User: The target is a heavy-metal-associated domain-containing protein from Nitrosomonas: MLSFPGIKIMHFLPGRVRLKVEKIKNDITFAKKVETELLNTLCITGVEINVLTGSVLVKYDKCAIKDTKNSNHLLVTLKKLFPDLDTEKLRPYLDE

The starting binder is a nanobody: QWQLVESGGGLVQAGGSLRLSCTASGFITSNRPRGWYRQTAGNEREWVAFINYDGFTNYADSVKGRFTISRDNAKNTVYLQMNSLKPEDTAVYYCATSRSGRGGDRSWGQGTPVTVSS

Predicted starting complex, target first:
């Protein structure tokens, strides 16, 4: 399973993933930024964040992810939010 | 509470044009990201176009160069200008936006039908 420092994948199903994100825990300002920026991409259809636990539920559109311009926009967005994230490691998983 | 309302659909001959509108009512901010999708009977909805609050736009390959998405924030309205229409563009067109919070997911309008005749 793919893993990054400070981000753990807790549960994965087609079209949705639940994460634990350390930077979000007890940081409502950053949580709102993550929510806003993710929803600004076509790929993401819904976001639910629990700031107390750092739990993030992300719903996404698999068909829209396959378009390269859309997936690149998502990866750039993720890099803006998490500058230390190697977003190129995510690219193989965006198709499946 | 708020909703998305599509309008502007109809019957048009191949090569013609239509402009679809997606007007948001209620408390939604006018620059919220919106997408256009379309659906034919027996098939899943197909993404068509997208615009976000930064002005990023993208289009499905099948409509690039023919369709243009735009926004009028004063009217809480997103438009889809459809030019050089083809019979294969026949579908019900839906406007959508994404949602946050508990139970949040993509929200859809009721759709506006478009028929392109040969």
């Amino acid at each position: 399973m793919l893993s990054f420092p400070g981000i753990k994948i807790m549960h994965f199903l087609p079209g949705r993933v639940r994460l634990k994100v350390e930077k979000i825990k007890n940081d409502i300002t950053f949580a709102k930024k993550v929510e806003t920026e993710l929803l600004n991409t076509l790929c993401i259809t819904g976001v639910e964040i629990n700031v107390l636990t750092g739990s993030v539920l992300v719903k996404y559109d698999k068909c829209a992810i396959k378009d390269t311009k859309n997936s690149n926009h998502l990866l750039v967005t993720l890099k803006k939010l998490f500058p230390d994230l190697d977003t190129e490691k995510l690219r193989p998983y965006l198709d499946e | 509470q708020w909703q998305l309302v599509e309008s502007g659909g109809g019957l048009v001959q191949a090569g013609g044009s239509l402009r679809l509108s997606c007007t948001a009512s209620g408390f939604i901010t006018s620059n919220r990201p919106r997408g256009w999708y379309r659906q034919t009977a027996g098939n899943e909805r197909e993404w068509v176009a997208f615009i976000n609050y930064d002005g990023f736009t993208n289009y499905a390959d099948s409509v690039k160069g023919r369709f243009t998405i735009s926004r009028d924030n004063a009217k809480n309205t997103v438009y889809l200008q459809m030019n050089s229409l083809k019979p294969e563009d026949t579908a019900v067109y839906y406007c959508a936006t994404s949602r946050s919070g508990r139970g949040g997911d993509r929200s859809w309008g009721q759709g506006t039908p478009v028929t392109v005749s040969s």

Where do they meet?

Reply: Numbering runs sequentially along each chain, without an antibody scheme. The binder's CDR3 loop pairs backbone to backbone with a target strand at T45 and V47. CDR2 and the nearby framework cover the target's helical N40, loop residue L42 and helical K69, N70 and H73. All structures and binding effects here are predictions, and experiments might show otherwise.

User: Call the best design so far the parent. In CDR2, F56 rests against target K69 and H73. What does F56S do?

Reply: It is predicted to weaken binding. Serine keeps no lasting contact, and binder W47, F50 and N52 each lose some packing, although new contacts form elsewhere. The ring probably covers this helix in a way a small polar group cannot.

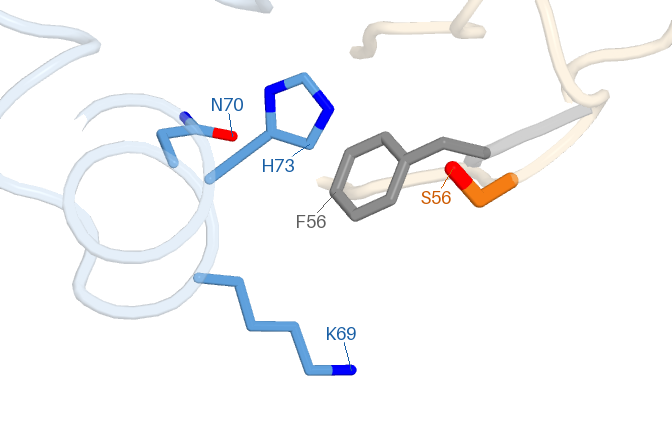
F56S beside target K69, N70 and H73, with the old side chain gray, the new one orange and target residues blue. Dashes in these pictures mark polar contacts in a single prediction; the discussion ignores those that don't recur across predictions.

User: Also in CDR2, N52 touches target N40 and hydrogen-bonds to its backbone. What about N52S?

Reply: Predicted binding is about the same, so the parent stays. Serine only grazes target N40 and H73, while binder Y53 gains contact with target E37. The lost bond may be worth little, or the new contact may offset it.

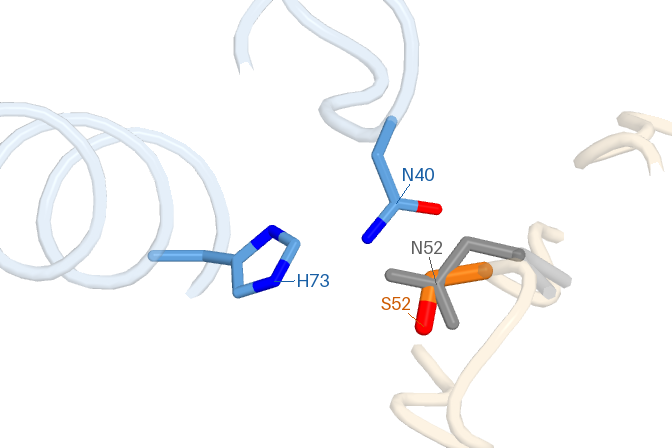
N52S with target N40 and H73.

User: G104 in CDR3 hydrogen-bonds through its backbone to target K59. How does F56S+G104W fare, which also takes the ring off target K69 and H73?

Reply: It is predicted to bind far worse. S56 again has no stable partner, and W104 lies against target K59 without the hydrogen bond. The drop exceeds that for F56S alone, suggesting that tryptophan adds a cost, perhaps by restricting the loop's shape.

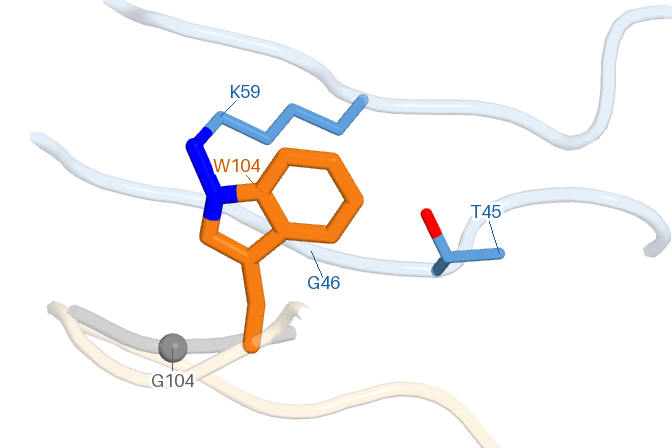
G104W with target T45, G46 and K59.

User: R99 in CDR3 pairs its backbone with target T45 and V47. What happens with R99Y?

Reply: The change is expected to hurt. Tyrosine keeps that pairing, but binder D105 loses its contacts with target T45 and K59, and binder R106 loses its backbone bond to T45. This side chain may influence how the rest of the loop sits.

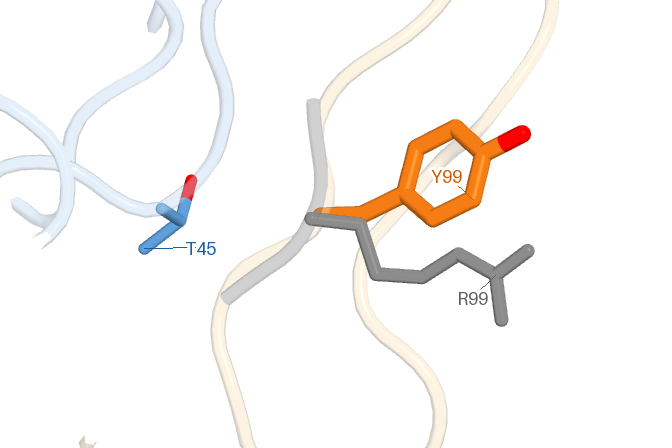
R99Y with target T45.

User: Its neighbor S100 leans on the target's helical E35. And S100I?

Reply: That is computed to be unfavorable. Isoleucine finds no steady contact, and binder R99 and G101 both lose their backbone bonds to target V47. A bulky branched residue seems to disturb the strand pairing on either side.

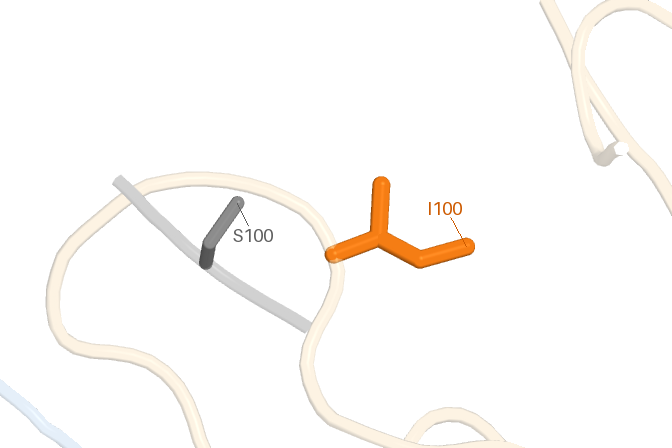
S100I, with the old binder overlaid on the new pose and no target residue near enough to draw.

User: F50 in CDR2 sits against target T41 and L42. What does F50I give?

Reply: It is predicted to weaken binding greatly. Isoleucine reaches only L42. Despite some gains elsewhere, binder W47 loses target L42 and binder R106 loses its backbone bond to target T45. Hydrophobicity alone appears insufficient here; the broad ring probably fills the space better.

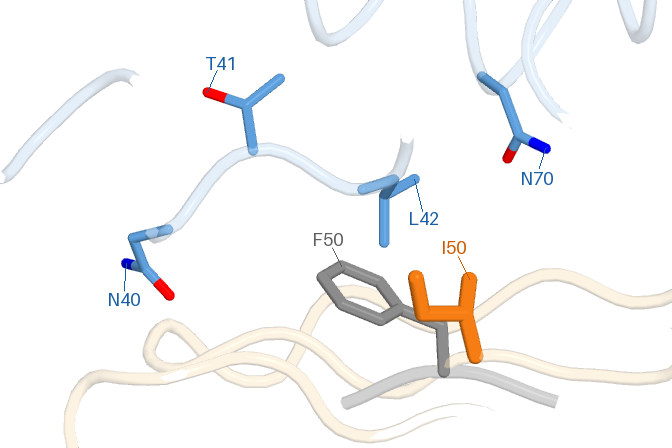
F50I with target N40, T41, L42 and N70.

User: Back at binder G104, whose backbone bonds to target K59, how does G104E do?

Reply: It is predicted to bind worse. Glutamate might seem a natural partner for lysine, but it holds no target contact, and binder R106 loses its backbone bond to target T45. As with tryptophan, giving up glycine's flexibility is a plausible cost.

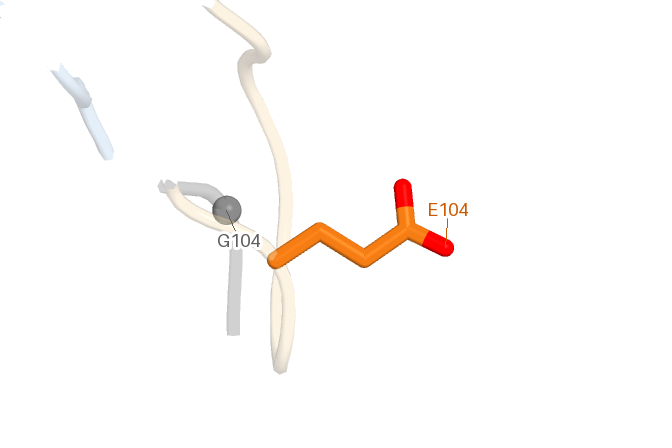
G104E, with no target residue close enough to show.

User: G101 in CDR3 pairs with the backbone of target V47. What about G101I?

Reply: This is computed to be strongly unfavorable. Isoleucine makes no stable contact, and hydrogen bonds from binder R99, G104 and D105 to the target are lost. New polar contacts with target E35 and K59 do not make up for them. Close strand pairing here probably depends on glycine's small size or backbone freedom.

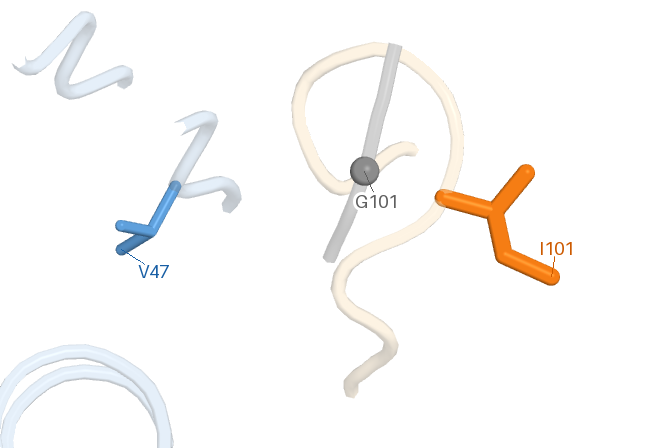
G101I with target V47.

User: Binder N52 bonds to target N40, while S98 in CDR3 bonds to the backbone of target I44 and touches T45. What comes of N52D+S98D?

Reply: The pair is expected to hurt badly. D52 hydrogen-bonds to target N40 and H73, but D98 trades serine's contacts for target L39. Binder R99 loses its strand pairing, and binder D54 its bond to target N40. A charge beside the strand may be disruptive, though this round cannot separate the two changes.

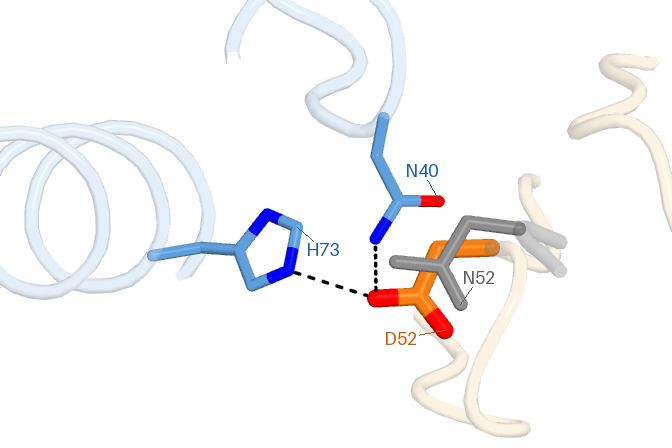
N52D with target N40 and H73.

User: What if binder G101, with its backbone bond to target V47, is changed by G101W?

Reply: The design is predicted to bind much worse. Tryptophan touches target A31, K32, E35 and V51, and its backbone bonds to E35 in place of V47. Binder R106 also loses its pairing with target T45. As with isoleucine, the strand pairing suffers, and the added surface apparently cannot replace it.

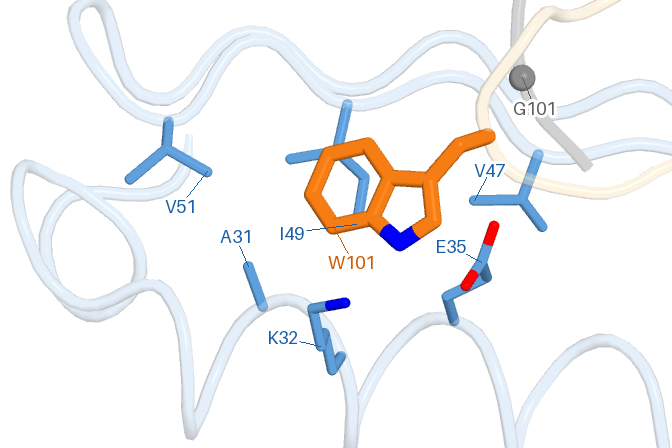
G101W with target A31, K32, E35, V47, I49 and V51.

User: Y53 in CDR2 bonds through its backbone to target N40, and binder S98 contacts target I44 and T45. How about Y53H+S98T?

Reply: Together they are predicted to weaken binding. H53 keeps the bond and adds packing against N40. T98 touches target L39 instead of I44 and T45, and binder R99 loses its bond to target V47. That loosened pairing could explain the result, but neither change is tested alone.

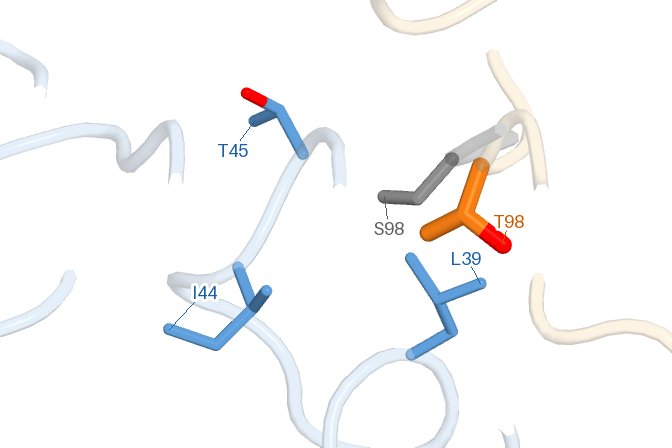
S98T with target L39, I44 and T45.

User: And Y53G, at that same binder position whose backbone meets target N40?

Reply: It is predicted to bind better and becomes the parent. Glycine keeps the backbone bond. Binder P33 gains target L39, W47 shifts from target L42 to A64, and F50 lets go of target T41. The bond needs no side chain, and removing the ring may let the binder settle differently.

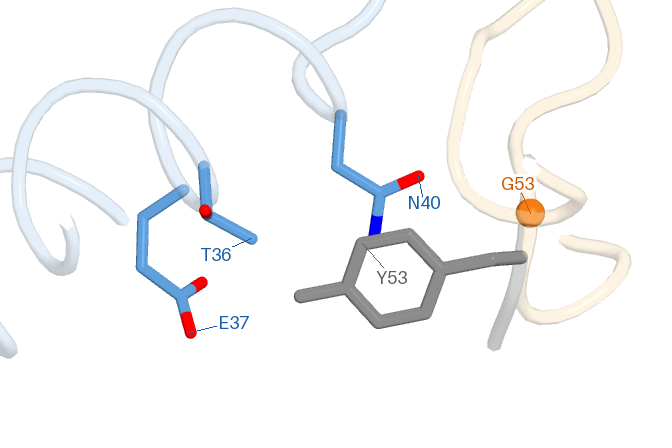
Y53G with target T36, E37 and N40.

User: In this parent, R106 in CDR3 pairs with the backbone of target T45, lies against T45 and D61, and forms a salt bridge with that aspartate. What does R106F do?

Reply: It is predicted to strengthen binding, and is carried forward with Y53G. Phenylalanine gives up the salt bridge but keeps both the pairing and the packing at T45. Binder framework residue Y37 now touches and hydrogen-bonds to target D61. Likely the ring covers T45 well while tyrosine takes over as the aspartate's partner.

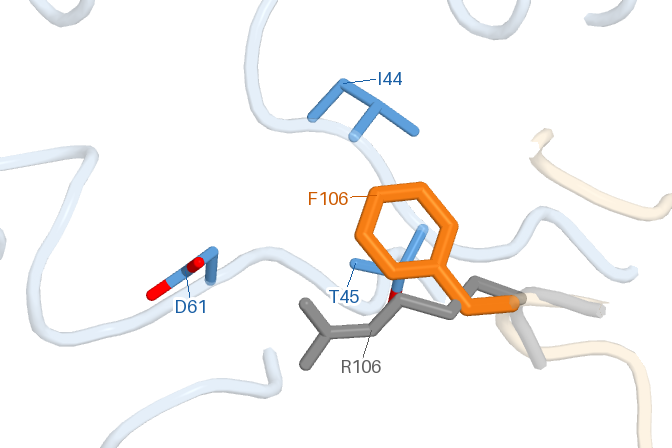
R106F with target I44, T45 and D61.

User: Binder F106 now both touches target T45 and pairs with its backbone. What about F106P?

Reply: That is computed to be very unfavorable. Proline still touches T45, but the backbone bond disappears and binder Y37 leaves target D61, even as other polar contacts form. Proline has no amide hydrogen to donate, which probably makes it a poor fit for this pairing.

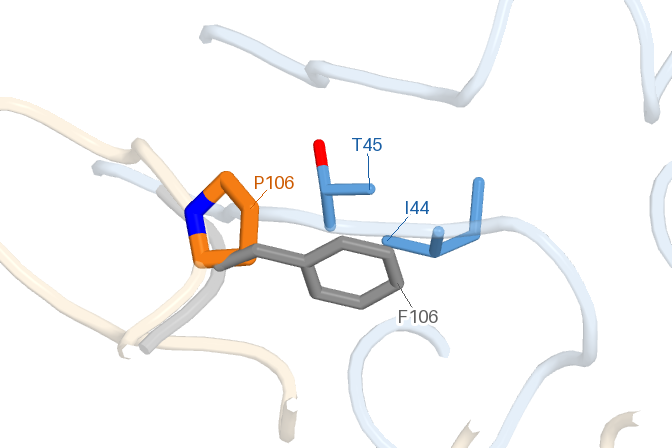
F106P with target I44 and T45.

User: And F106S, starting from those same contacts with target T45?

Reply: It is predicted to bind far worse. Serine has no lasting contact, binder Y37 and N52 lose hydrogen bonds, and binder R32 and S98 pick up target L39. An available amide is apparently not enough; a large side chain such as arginine or phenylalanine may hold the backbone in place.

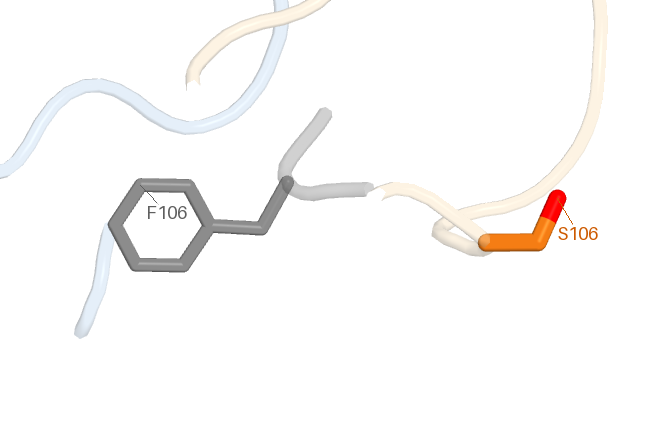
F106S, with the old binder superimposed on the new pose and no target residue within drawing range.

User: T57 in CDR2 bonds through its backbone to target K69, and in this parent binder S98 touches target T45. What does T57S+S98P do?

Reply: The pair is expected to help, and both changes join the parent. S57 keeps the bond, and P98 touches target L39 as well as T45. Binder K64 gains a salt bridge to target D67, while binder P33 leaves L39. Unlike the designs with aspartate or threonine at 98, this one keeps R99's pairing intact. Proline may steady the loop, but the credit cannot be assigned to either change.

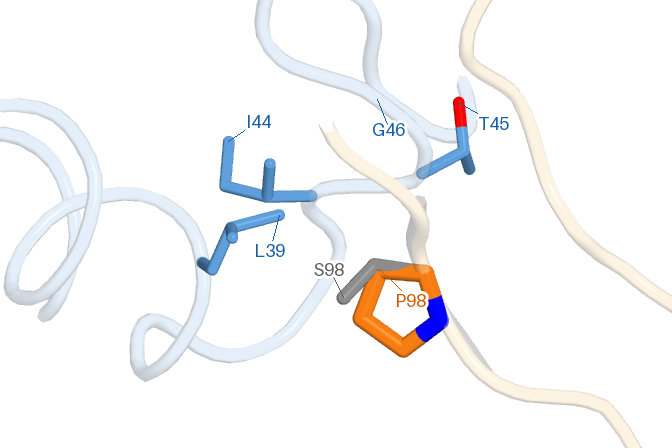
S98P with target L39, I44, T45 and G46.

User: D105 in CDR3 hydrogen-bonds to target T45 and touches K59. How does D105Q compare?

Reply: It is computed to be roughly neutral, and the parent keeps D105. Glutamine only brushes target T45 and G46, suggesting that the aspartate's contacts bring little net benefit.

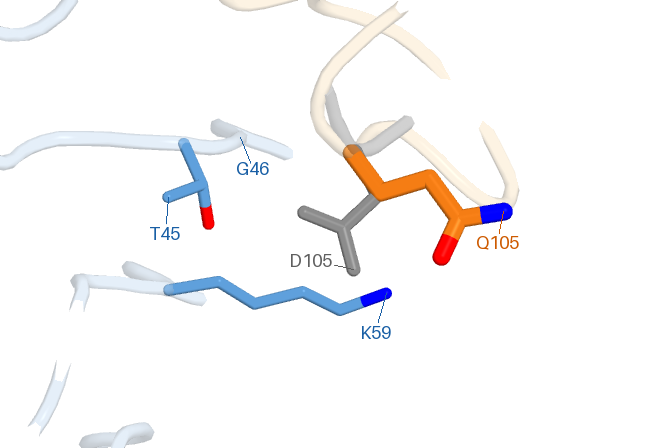
D105Q with target T45, G46 and K59.

User: R102 in CDR3 rests on target E48. What about R102T?

Reply: Predicted binding is essentially unchanged, so R102 stays. Threonine makes only glancing contact with E48, and the salt bridge from binder K64 to target D67 is lost. Neither contact seems decisive.

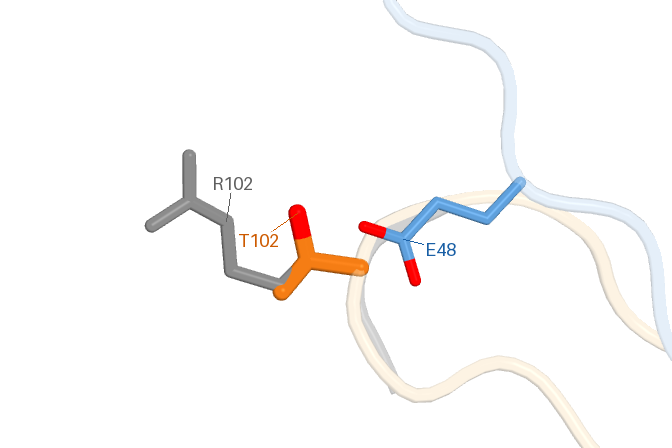
R102T with target E48.

User: Which design comes out best overall?

Reply: The one carrying Y53G+T57S+S98P+R106F, which is predicted to bind far better than the start, with a confidently modelled interface: QWQLVESGGGLVQAGGSLRLSCTASGFITSNRPRGWYRQTAGNEREWVAFINGDGFSNYADSVKGRFTISRDNAKNTVYLQMNSLKPEDTAVYYCATPRSGRGGDFSWGQGTPVTVSS

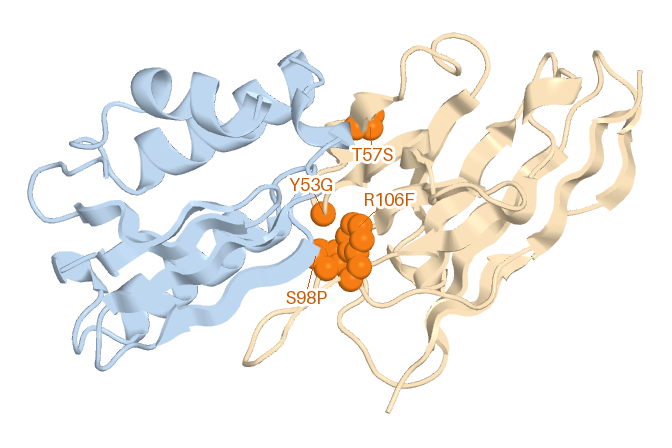
The whole final complex, with the target pale blue, the binder pale orange and side chains that differ from the start as orange spheres.

User: What does this target want from a binder?

Reply: The predictions favor a CDR3 whose backbone pairs with target T45 and V47 through binder positions 99, 101 and 106. Side chains seem to matter largely by supporting that pairing: glycine at 101 and 104, small serine at 100, arginine over tyrosine at 99, and phenylalanine at 106, with binder Y37 meeting target D61. Proline at 98 and serine at 57 are favored as a pair.

In CDR2, they favor aromatic rings at 50 and 56, covering target L42 and the helix bearing K69 and H73, and glycine at 53, whose backbone bonds to target N40. Binder positions 52, 102 and 105 each tolerate the neutral polar replacement tried.

They disfavor removing those rings, adding bulk at binder 100, 101 or 104, and placing proline or serine at 106. Extra contacts or salt bridges are not expected to pay off when they come at the expense of the strand pairing.